A binder for this site on glutaredoxin had to satisfy several kinds of chemistry at once. The surface mixed aromatic rings, which favor nonpolar cover, with charged side chains and exposed backbone groups, which need polar partners once water is pushed away.

The target sequence was: MTLSCVLPHVCEALNNMAPVTIYTRDFCGYCARAKALLDMKGVDYAEYNATTTPEYRQEMIEKSGGTTFPQIFINGQHVGGCDDLHALERAGKLDAMLAG

The starting binder was a nanobody: DVQLVESGGGLVQPGGSLRLSCAASGFPIRDYYMGWFRQAPGKEREFIGAIFEDGGTAFYAVSEKGRFTISRDNSKNTLYLQMNSLRPEDTAVYYCAASEDDEYEAEPEEYWGQGTLVTVSS

Backbone model:
Amino acid sequence: MTLSCVLPHVCEALNNMAPVTIYTRDFCGYCARAKALLDMKGVDYAEYNATTTPEYRQEMIEKSGGTTFPQIFINGQHVGGCDDLHALERAGKLDAMLAG
Amino acid sequence: DVQLVESGGGLVQPGGSLRLSCAASGFPIRDYYMGWFRQAPGKEREFIGAIFEDGGTAFYAVSEKGRFTISRDNSKNTLYLQMNSLRPEDTAVYYCAASEDDEYEAEPEEYWGQGTLVTVSS
Repeated sequence: MTLSCVLPHVCEALNNMAPVTIYTRDFCGYCARAKALLDMKGVDYAEYNATTTPEYRQEMIEKSGGTTFPQIFINGQHVGGCDDLHALERAGKLDAMLAG
Repeated sequence: DVQLVESGGGLVQPGGSLRLSCAASGFPIRDYYMGWFRQAPGKEREFIGAIFEDGGTAFYAVSEKGRFTISRDNSKNTLYLQMNSLRPEDTAVYYCAASEDDEYEAEPEEYWGQGTLVTVSS
């Protein structure tokens, strides 16, 4: 007997990863690389594009302390930029952070 | 010395297709993140998408909805934009750009072309 999806809202909670937000700009290769990794993990991240909404750049600086793109938050915690996200993956830590 | 020159723009009917080219001189595009932008009259410049240096992976802005394809031919030092199912709202000046793309630089150096006009009209 599998326990996979007897309770749909419980299955959604198990399949719905921790909230992920990413601050981006247009024409940013590291933003694209970070989003590609999140896409591979099946994450439905919230993207705040500072080119189309300039207020997001100041918000990013205030929340992260960083002025470069991208800046990524998992479950409300700042994890850093693209290199930091990939470092978590290489260390085998990213899946656990995304699960909550 | 460094130049990007777009070509292939013109008048096309709704539903039609058009292929834009961006020829680079003074630098090899294989070392650059290359992208396409457009600016419709009275609007801000809009990012269409970009393609990584190796030519294997392209990334598109959500608003293009799968109608555009970016490719590059590093041996011809040329970037391409294939546009299909064109609509009147695609009327704009189209620009190509090259970026050194540095995560640790807040404002990476960019090179821009002069633009080519695409008009979609009956």

The structures and binding changes described here were all computed by a predictive model, and none was measured. Residues are numbered sequentially along each chain, without an antibody numbering scheme.

At the start, binder residues Y33, F37, F47, A50, A97, S99 and E110 surrounded the target's F27, a loop residue. The binder's second hypervariable loop, CDR2, lay against the target helix bearing G29, A32 and R33, while CDR3 reached across to the target's T68, C82 and D83. Each trial altered the best design so far, called the incumbent, and was judged against it.

## Trial 1: A106P

It seemed that A106P left predicted affinity for the target higher. Alanine at this CDR3 position had only grazed the target's R25, R57, T67 and T68, whereas proline settled against the two threonines. Proline adds nonpolar surface and restricts its own backbone, so both closer packing and a stiffer loop may have helped. The change was kept.

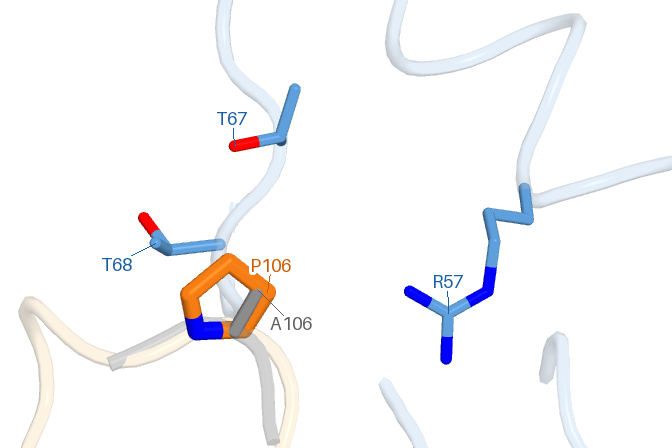
A106P is shown with the old side chain in gray, the new one in orange, and target residues R57, T67 and T68 in blue. The close-ups each come from a single predicted structure, whose polar contacts are dashed; a bond that most other predictions lack is treated as absent in the text.

## Trial 2: F52V and S99K

The thing to know about F52V with S99K was that the pair strengthened the modelled interaction. In CDR2, valine gave up phenylalanine's packing against the target's G29, A32 and R33, and merely brushed R33. In CDR3, lysine kept serine's contact with target F27 and added a hydrogen bond to its backbone, despite lying near the target's positive R25.

Elsewhere, binder E103 gained contact with target G81, and binder P106 formed a backbone hydrogen bond to target R25 as binder P108 lost its contact there. The new bonds may have outweighed the lost packing, but neither change was tested alone. Both were carried forward.

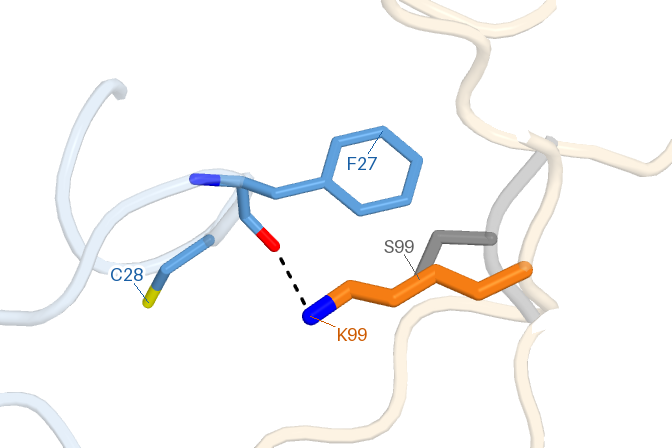
S99K is shown beside target residues F27 and C28.

## Trial 3: E107Q

E107Q made predicted binding far weaker. This CDR3 glutamate had formed a salt bridge with the target's R57, and glutamine found no lasting contact. Because the two side chains are nearly the same size, the loss pointed to the negative charge as the useful feature. The incumbent stood.

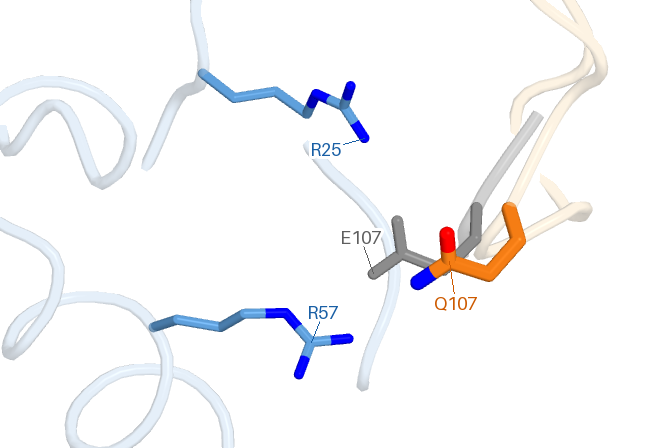
E107Q is shown with target residues R25 and R57.

## Trial 4: E103S

Versus the incumbent, the E103S variant was predicted to be a far weaker binder. Glutamate at this CDR3 position had rested against the target's Y30, G81, C82 and D83, hydrogen bonding to the backbone of the last two and, through its own backbone, to target T68. Serine retained only the Y30 contact, and new packing between binder F59 and target A36 did not compensate.

Backbone amides can be good partners for a carboxylate, which may explain why glutamate suited a spot so near the target's acidic D83. Serine was probably too short to reach them, and E103 stayed.

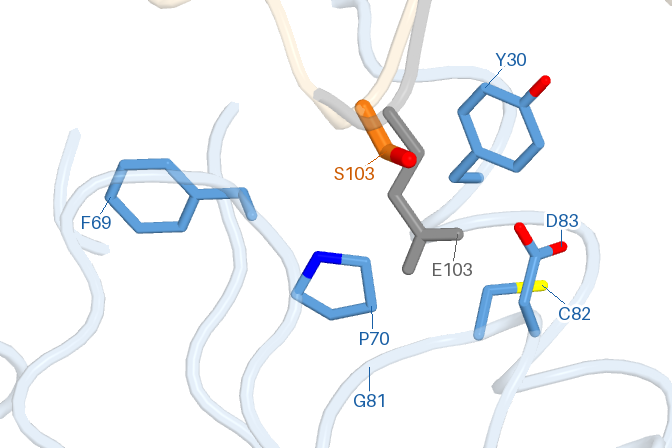
E103S is shown among target residues Y30, F69, P70, G81, C82 and D83.

## Trial 5: Y33L

Y33L appeared to leave computed affinity higher. Leucine in CDR1 preserved tyrosine's contacts with the target's F27 and C28 but not G29, while binder F59 gained contacts with target C28 and G29. The smaller side chain may have let its neighbors fit more closely, enough to offset the loss of a salt bridge between binder D101 and target R33. This variant became the incumbent.

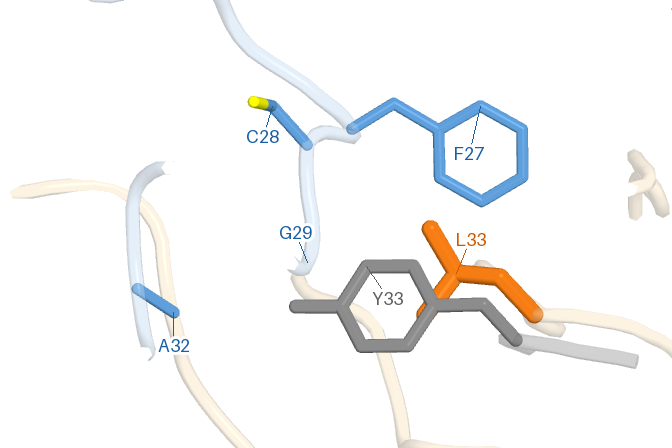
Y33L is shown with target residues F27, C28, G29 and A32.

## Trial 6: Y104L

The point about Y104L was that it left the predicted interaction about the same. The CDR3 tyrosine had hydrogen bonded to the target's D83, whereas leucine only skimmed target T68. That bond apparently added little, perhaps because water could serve the aspartate equally well. The change was not kept.

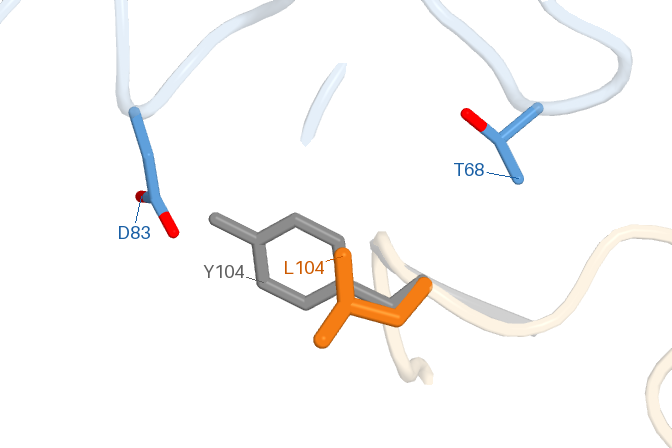
Y104L is shown near target residues T68 and D83.

## Trial 7: Y104F

Y104F made modelled binding essentially no different. Removing just the hydroxyl broke the hydrogen bond and left the ring in glancing contact with the target's T68 and D83. This was a cleaner test of the bond than leucine had been, and it again suggested a small contribution. Tyrosine remained.

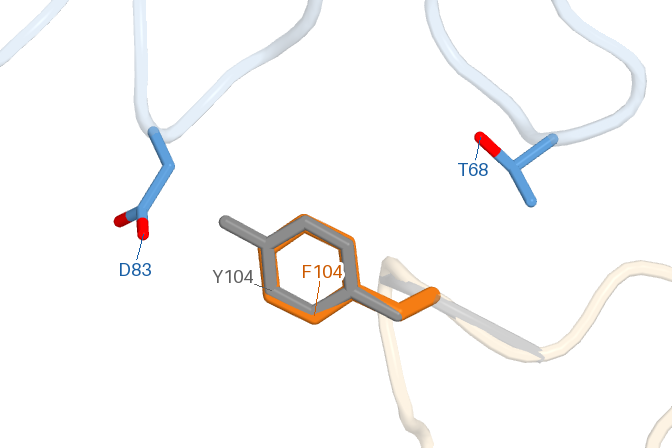
Y104F is shown alongside target residues T68 and D83.

## Trial 8: V52L

Against the incumbent, the V52L variant was predicted to be the stronger binder. By this stage the CDR2 valine had no stable contact with the target. Leucine, one carbon longer, reached the target's G29 and R33, and binder L33 also picked up G29. Restoring nonpolar cover over this helix probably accounted for the gain, and the change was adopted.

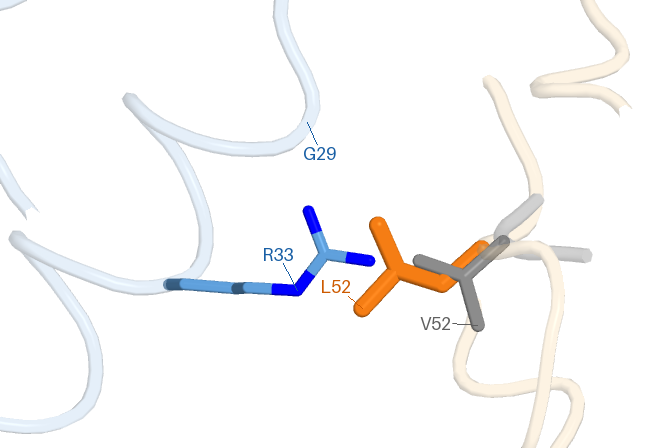
V52L is shown with target residues G29 and R33.

## Trial 9: L52F and D101E

Together, L52F and D101E seemed to leave predicted affinity where it was. Phenylalanine added contact with the target's A32. In CDR3, glutamate preserved aspartate's hydrogen bond to the backbone of target G29 and its contact with Y30, and also packed against G29. However, binder L33 lost target C28 and G29, and binder E103 lost target G81. The larger side chains may simply have traded one set of contacts for another, and neither was retained.

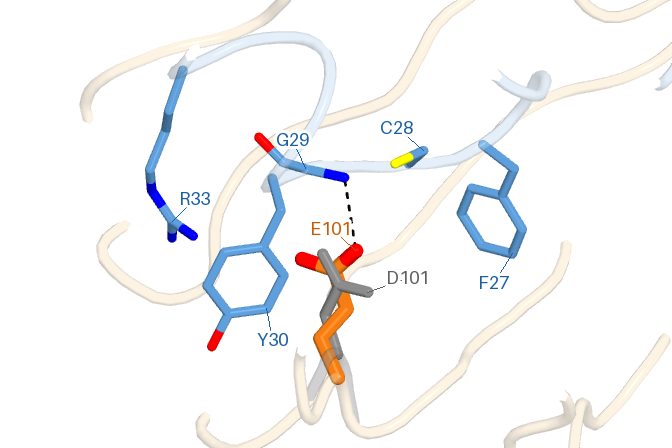
D101E is shown with target residues F27, C28, G29, Y30 and R33.

## Trial 10: A97G

The thing to note about A97G was that it left the computed interaction largely alone. Without its methyl group, this CDR3 residue scarcely met the target's F27, and binder E110 also lost contact with that residue. The remaining side chains around the ring presumably covered it well enough. The incumbent kept alanine.

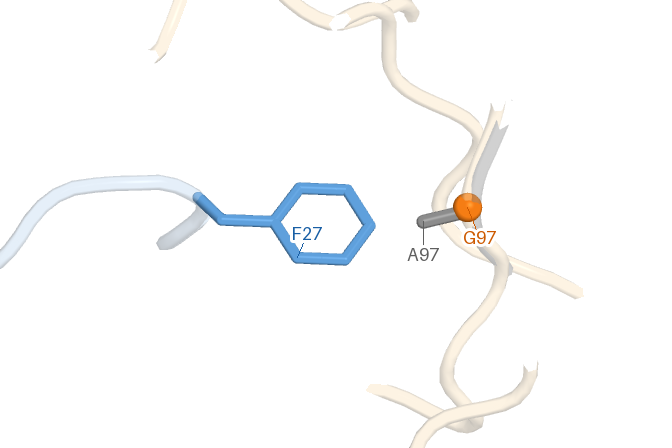
A97G is shown beside target residue F27.

## Trial 11: E103D

E103D made predicted binding weaker. Aspartate held on to the target's Y30 and the backbone hydrogen bond to target T68, but lost the packing against target G81, C82 and D83 and both hydrogen bonds there. With the charge unchanged and the side chain one methylene shorter, reach was the likely problem. The change was discarded.

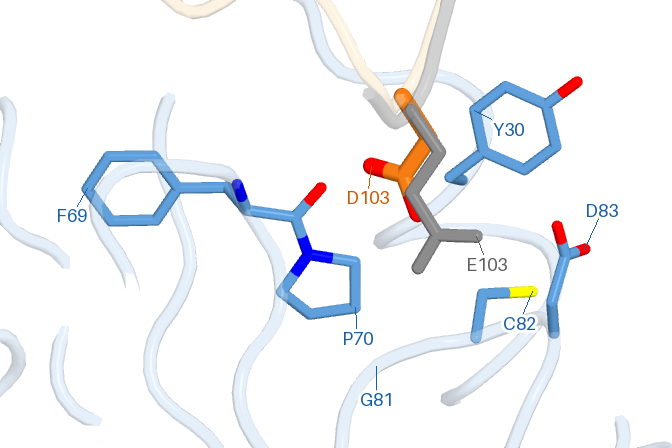
E103D is shown among target residues Y30, F69, P70, G81, C82 and D83.

## Trial 12: A98I and E103Y

Compared with the incumbent, the variant carrying A98I and E103Y was expected to bind more weakly. Position 98 in CDR3 hardly touched the target's F27 with either side chain. Tyrosine at 103 still packed against target Y30, C82 and D83 and bonded to the backbone of the last two, but lost the G81 contact and the T68 bond.

Binder Y104 also lost its bond to target D83, while binder D101 gained a backbone bond to target Y30. A bulky, neutral ring may have fitted less well than glutamate, although a cost from isoleucine could not be excluded. Neither change was kept.

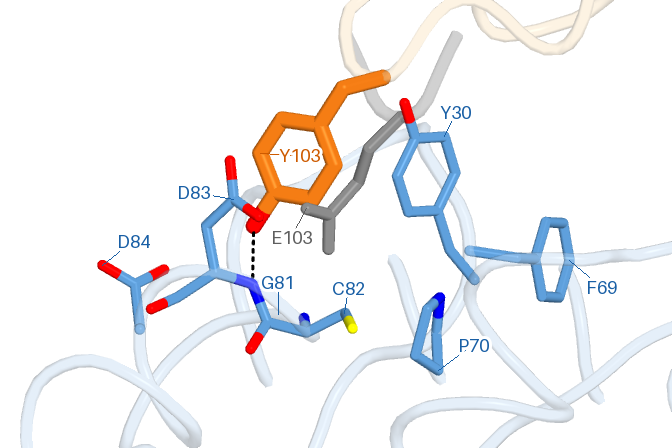
E103Y is shown with target residues Y30, F69, P70, G81, C82, D83 and D84.

## Trial 13: P28T

It seemed that P28T left modelled affinity about where it was. Neither proline nor threonine at this CDR1 position made sustained contact with the target, so there was little to gain or lose directly. Proline stayed.

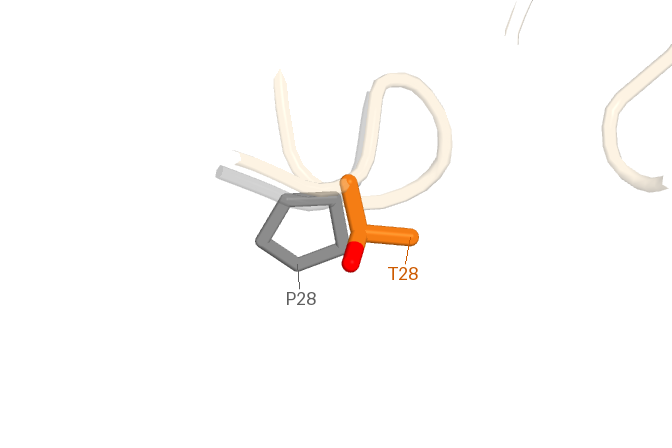
P28T is shown on the binder, with no target residue close enough to be drawn.

## Trial 14: Y104R

The finding for Y104R was that it left the predicted interaction much as before. Arginine could in principle have paired with the target's D83, but it only brushed target T68. The tyrosine's hydrogen bond disappeared, as did binder E103's packing against D83. An opposite charge nearby was not enough to produce a salt bridge, and the incumbent stood.

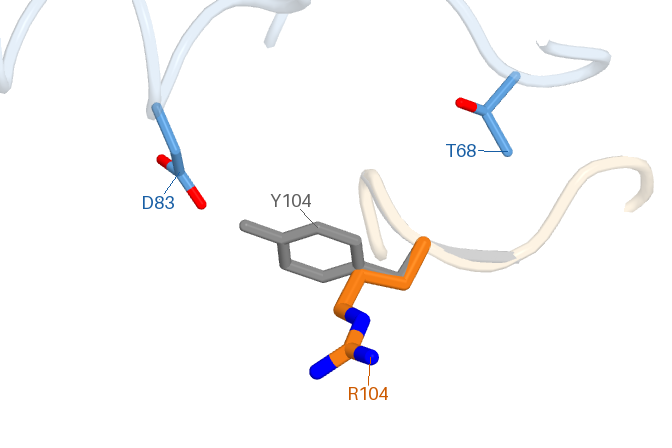
Y104R is shown near target residues T68 and D83.

## Trial 15: L52F and Y104E

L52F with Y104E made computed binding no different to speak of. Phenylalanine covered the target's G29 and R33 as leucine had, while glutamate at 104 lost the bond to target D83 and just grazed T68. Binder L33 lost target C28 and G29, and binder E53 lost its salt bridge to target R33. The contacts did not explain why these losses cost so little. Neither change was carried forward.

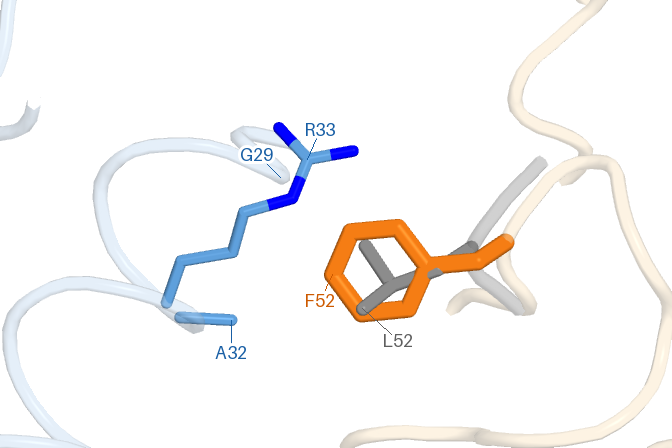
L52F is shown with target residues G29, A32 and R33.

## Trial 16: G35R

Versus the incumbent, the G35R variant was predicted to be a far weaker binder. This CDR1 glycine had lain at the margin of contact with the target's F27. With arginine, the complex could not be modelled reliably, so no new contacts could be read. A long, charged side chain plausibly crowded the space that the target's ring needed. Glycine was retained.

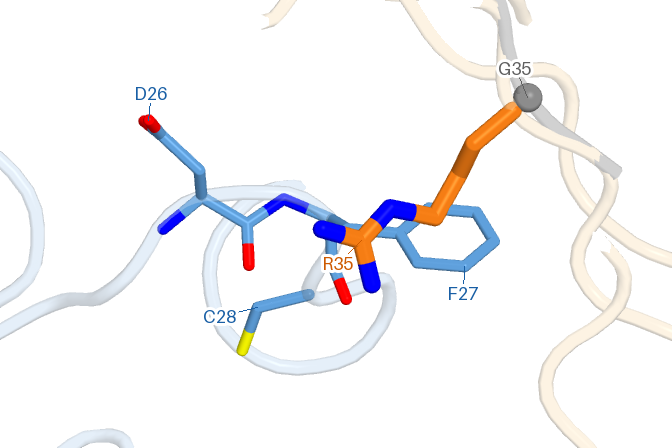
G35R is shown laid onto the earlier design's pose, with target residues D26, F27 and C28.

## Trial 17: M34L

M34L appeared to leave predicted affinity about unchanged. Both methionine and leucine at this CDR1 position made only marginal contact with the target's F27. Exchanging similar nonpolar side chains there probably disturbed little, and the change was not adopted.

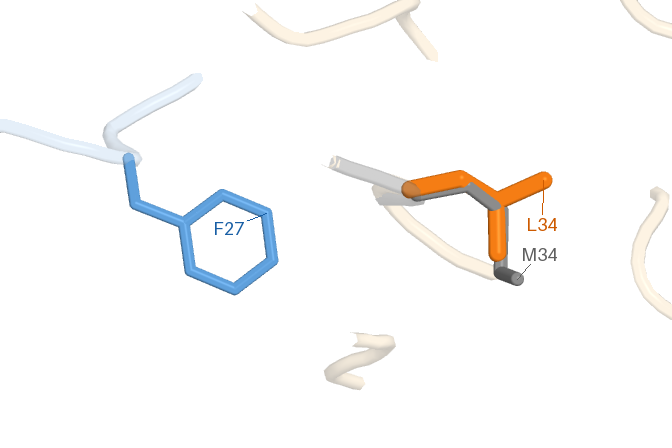
M34L is shown beside target residue F27.

## Trial 18: Y104K

The thing to know about Y104K was that it left the modelled interaction roughly as it stood. Like arginine, lysine lost the bond to the target's D83 and barely reached T68, and binder E103 no longer packed against D83. The result reinforced the inference that side chain 104 contributed little, and tyrosine stayed.

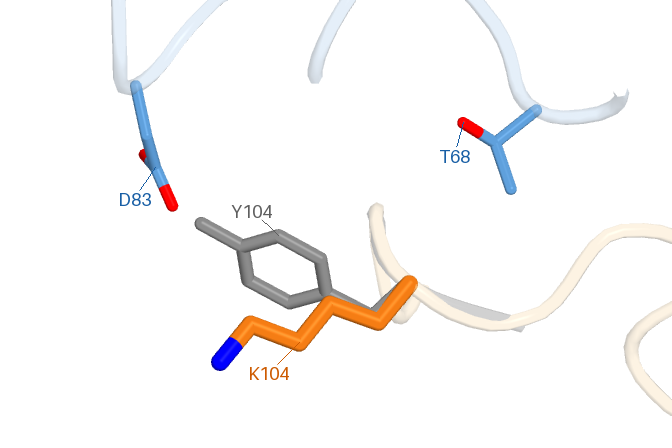
Y104K is shown alongside target residues T68 and D83.

## What the target wanted

The best design overall was the incumbent from trial 8, which differed from the start by Y33L, F52L, S99K and A106P. It was predicted to bind far better than the starting nanobody, and its interface was modelled with confidence.

Its sequence was: DVQLVESGGGLVQPGGSLRLSCAASGFPIRDYLMGWFRQAPGKEREFIGAILEDGGTAFYAVSEKGRFTISRDNSKNTLYLQMNSLRPEDTAVYYCAAKEDDEYEPEPEEYWGQGTLVTVSS

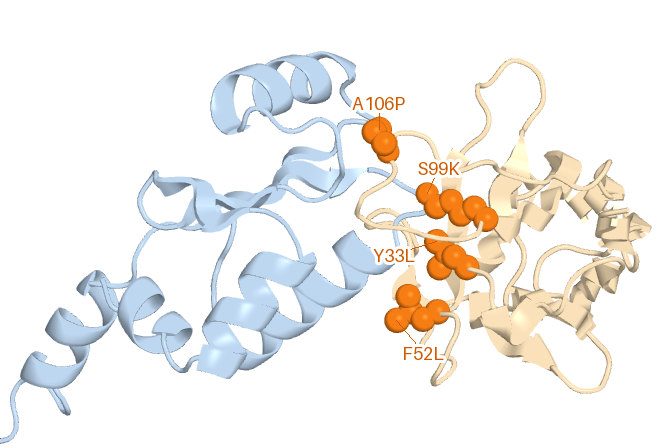
The whole final complex is shown with the target in pale blue, the binder in pale orange, and the side chains that differ from the start as orange spheres.

The predictions favored a largely nonpolar pocket around the target's F27, lined by binder L33, F37, F47 and A50, with glycine at 35 apparently leaving room. Along the adjoining target helix, they favored hydrophobic cover from binder F59 and from position 52, where leucine outperformed valine and phenylalanine seemed tolerable in paired changes. Leucine was preferred to tyrosine at binder position 33, and proline to alanine at 106, against the target's T67 and T68.

Among polar contacts, the predictions most clearly favored two binder glutamates: E103, long enough to reach the backbone of target C82 and D83, and E107, charged to pair with target R57. Binder K99 offered a hydrogen bond to the backbone of target F27, though its benefit was never isolated. The changes tried at binder positions 28, 34, 97 and 104 made little predicted difference. The changes to avoid were shortening the side chain at 103, removing the charge at 107, and putting a large, charged residue at 35.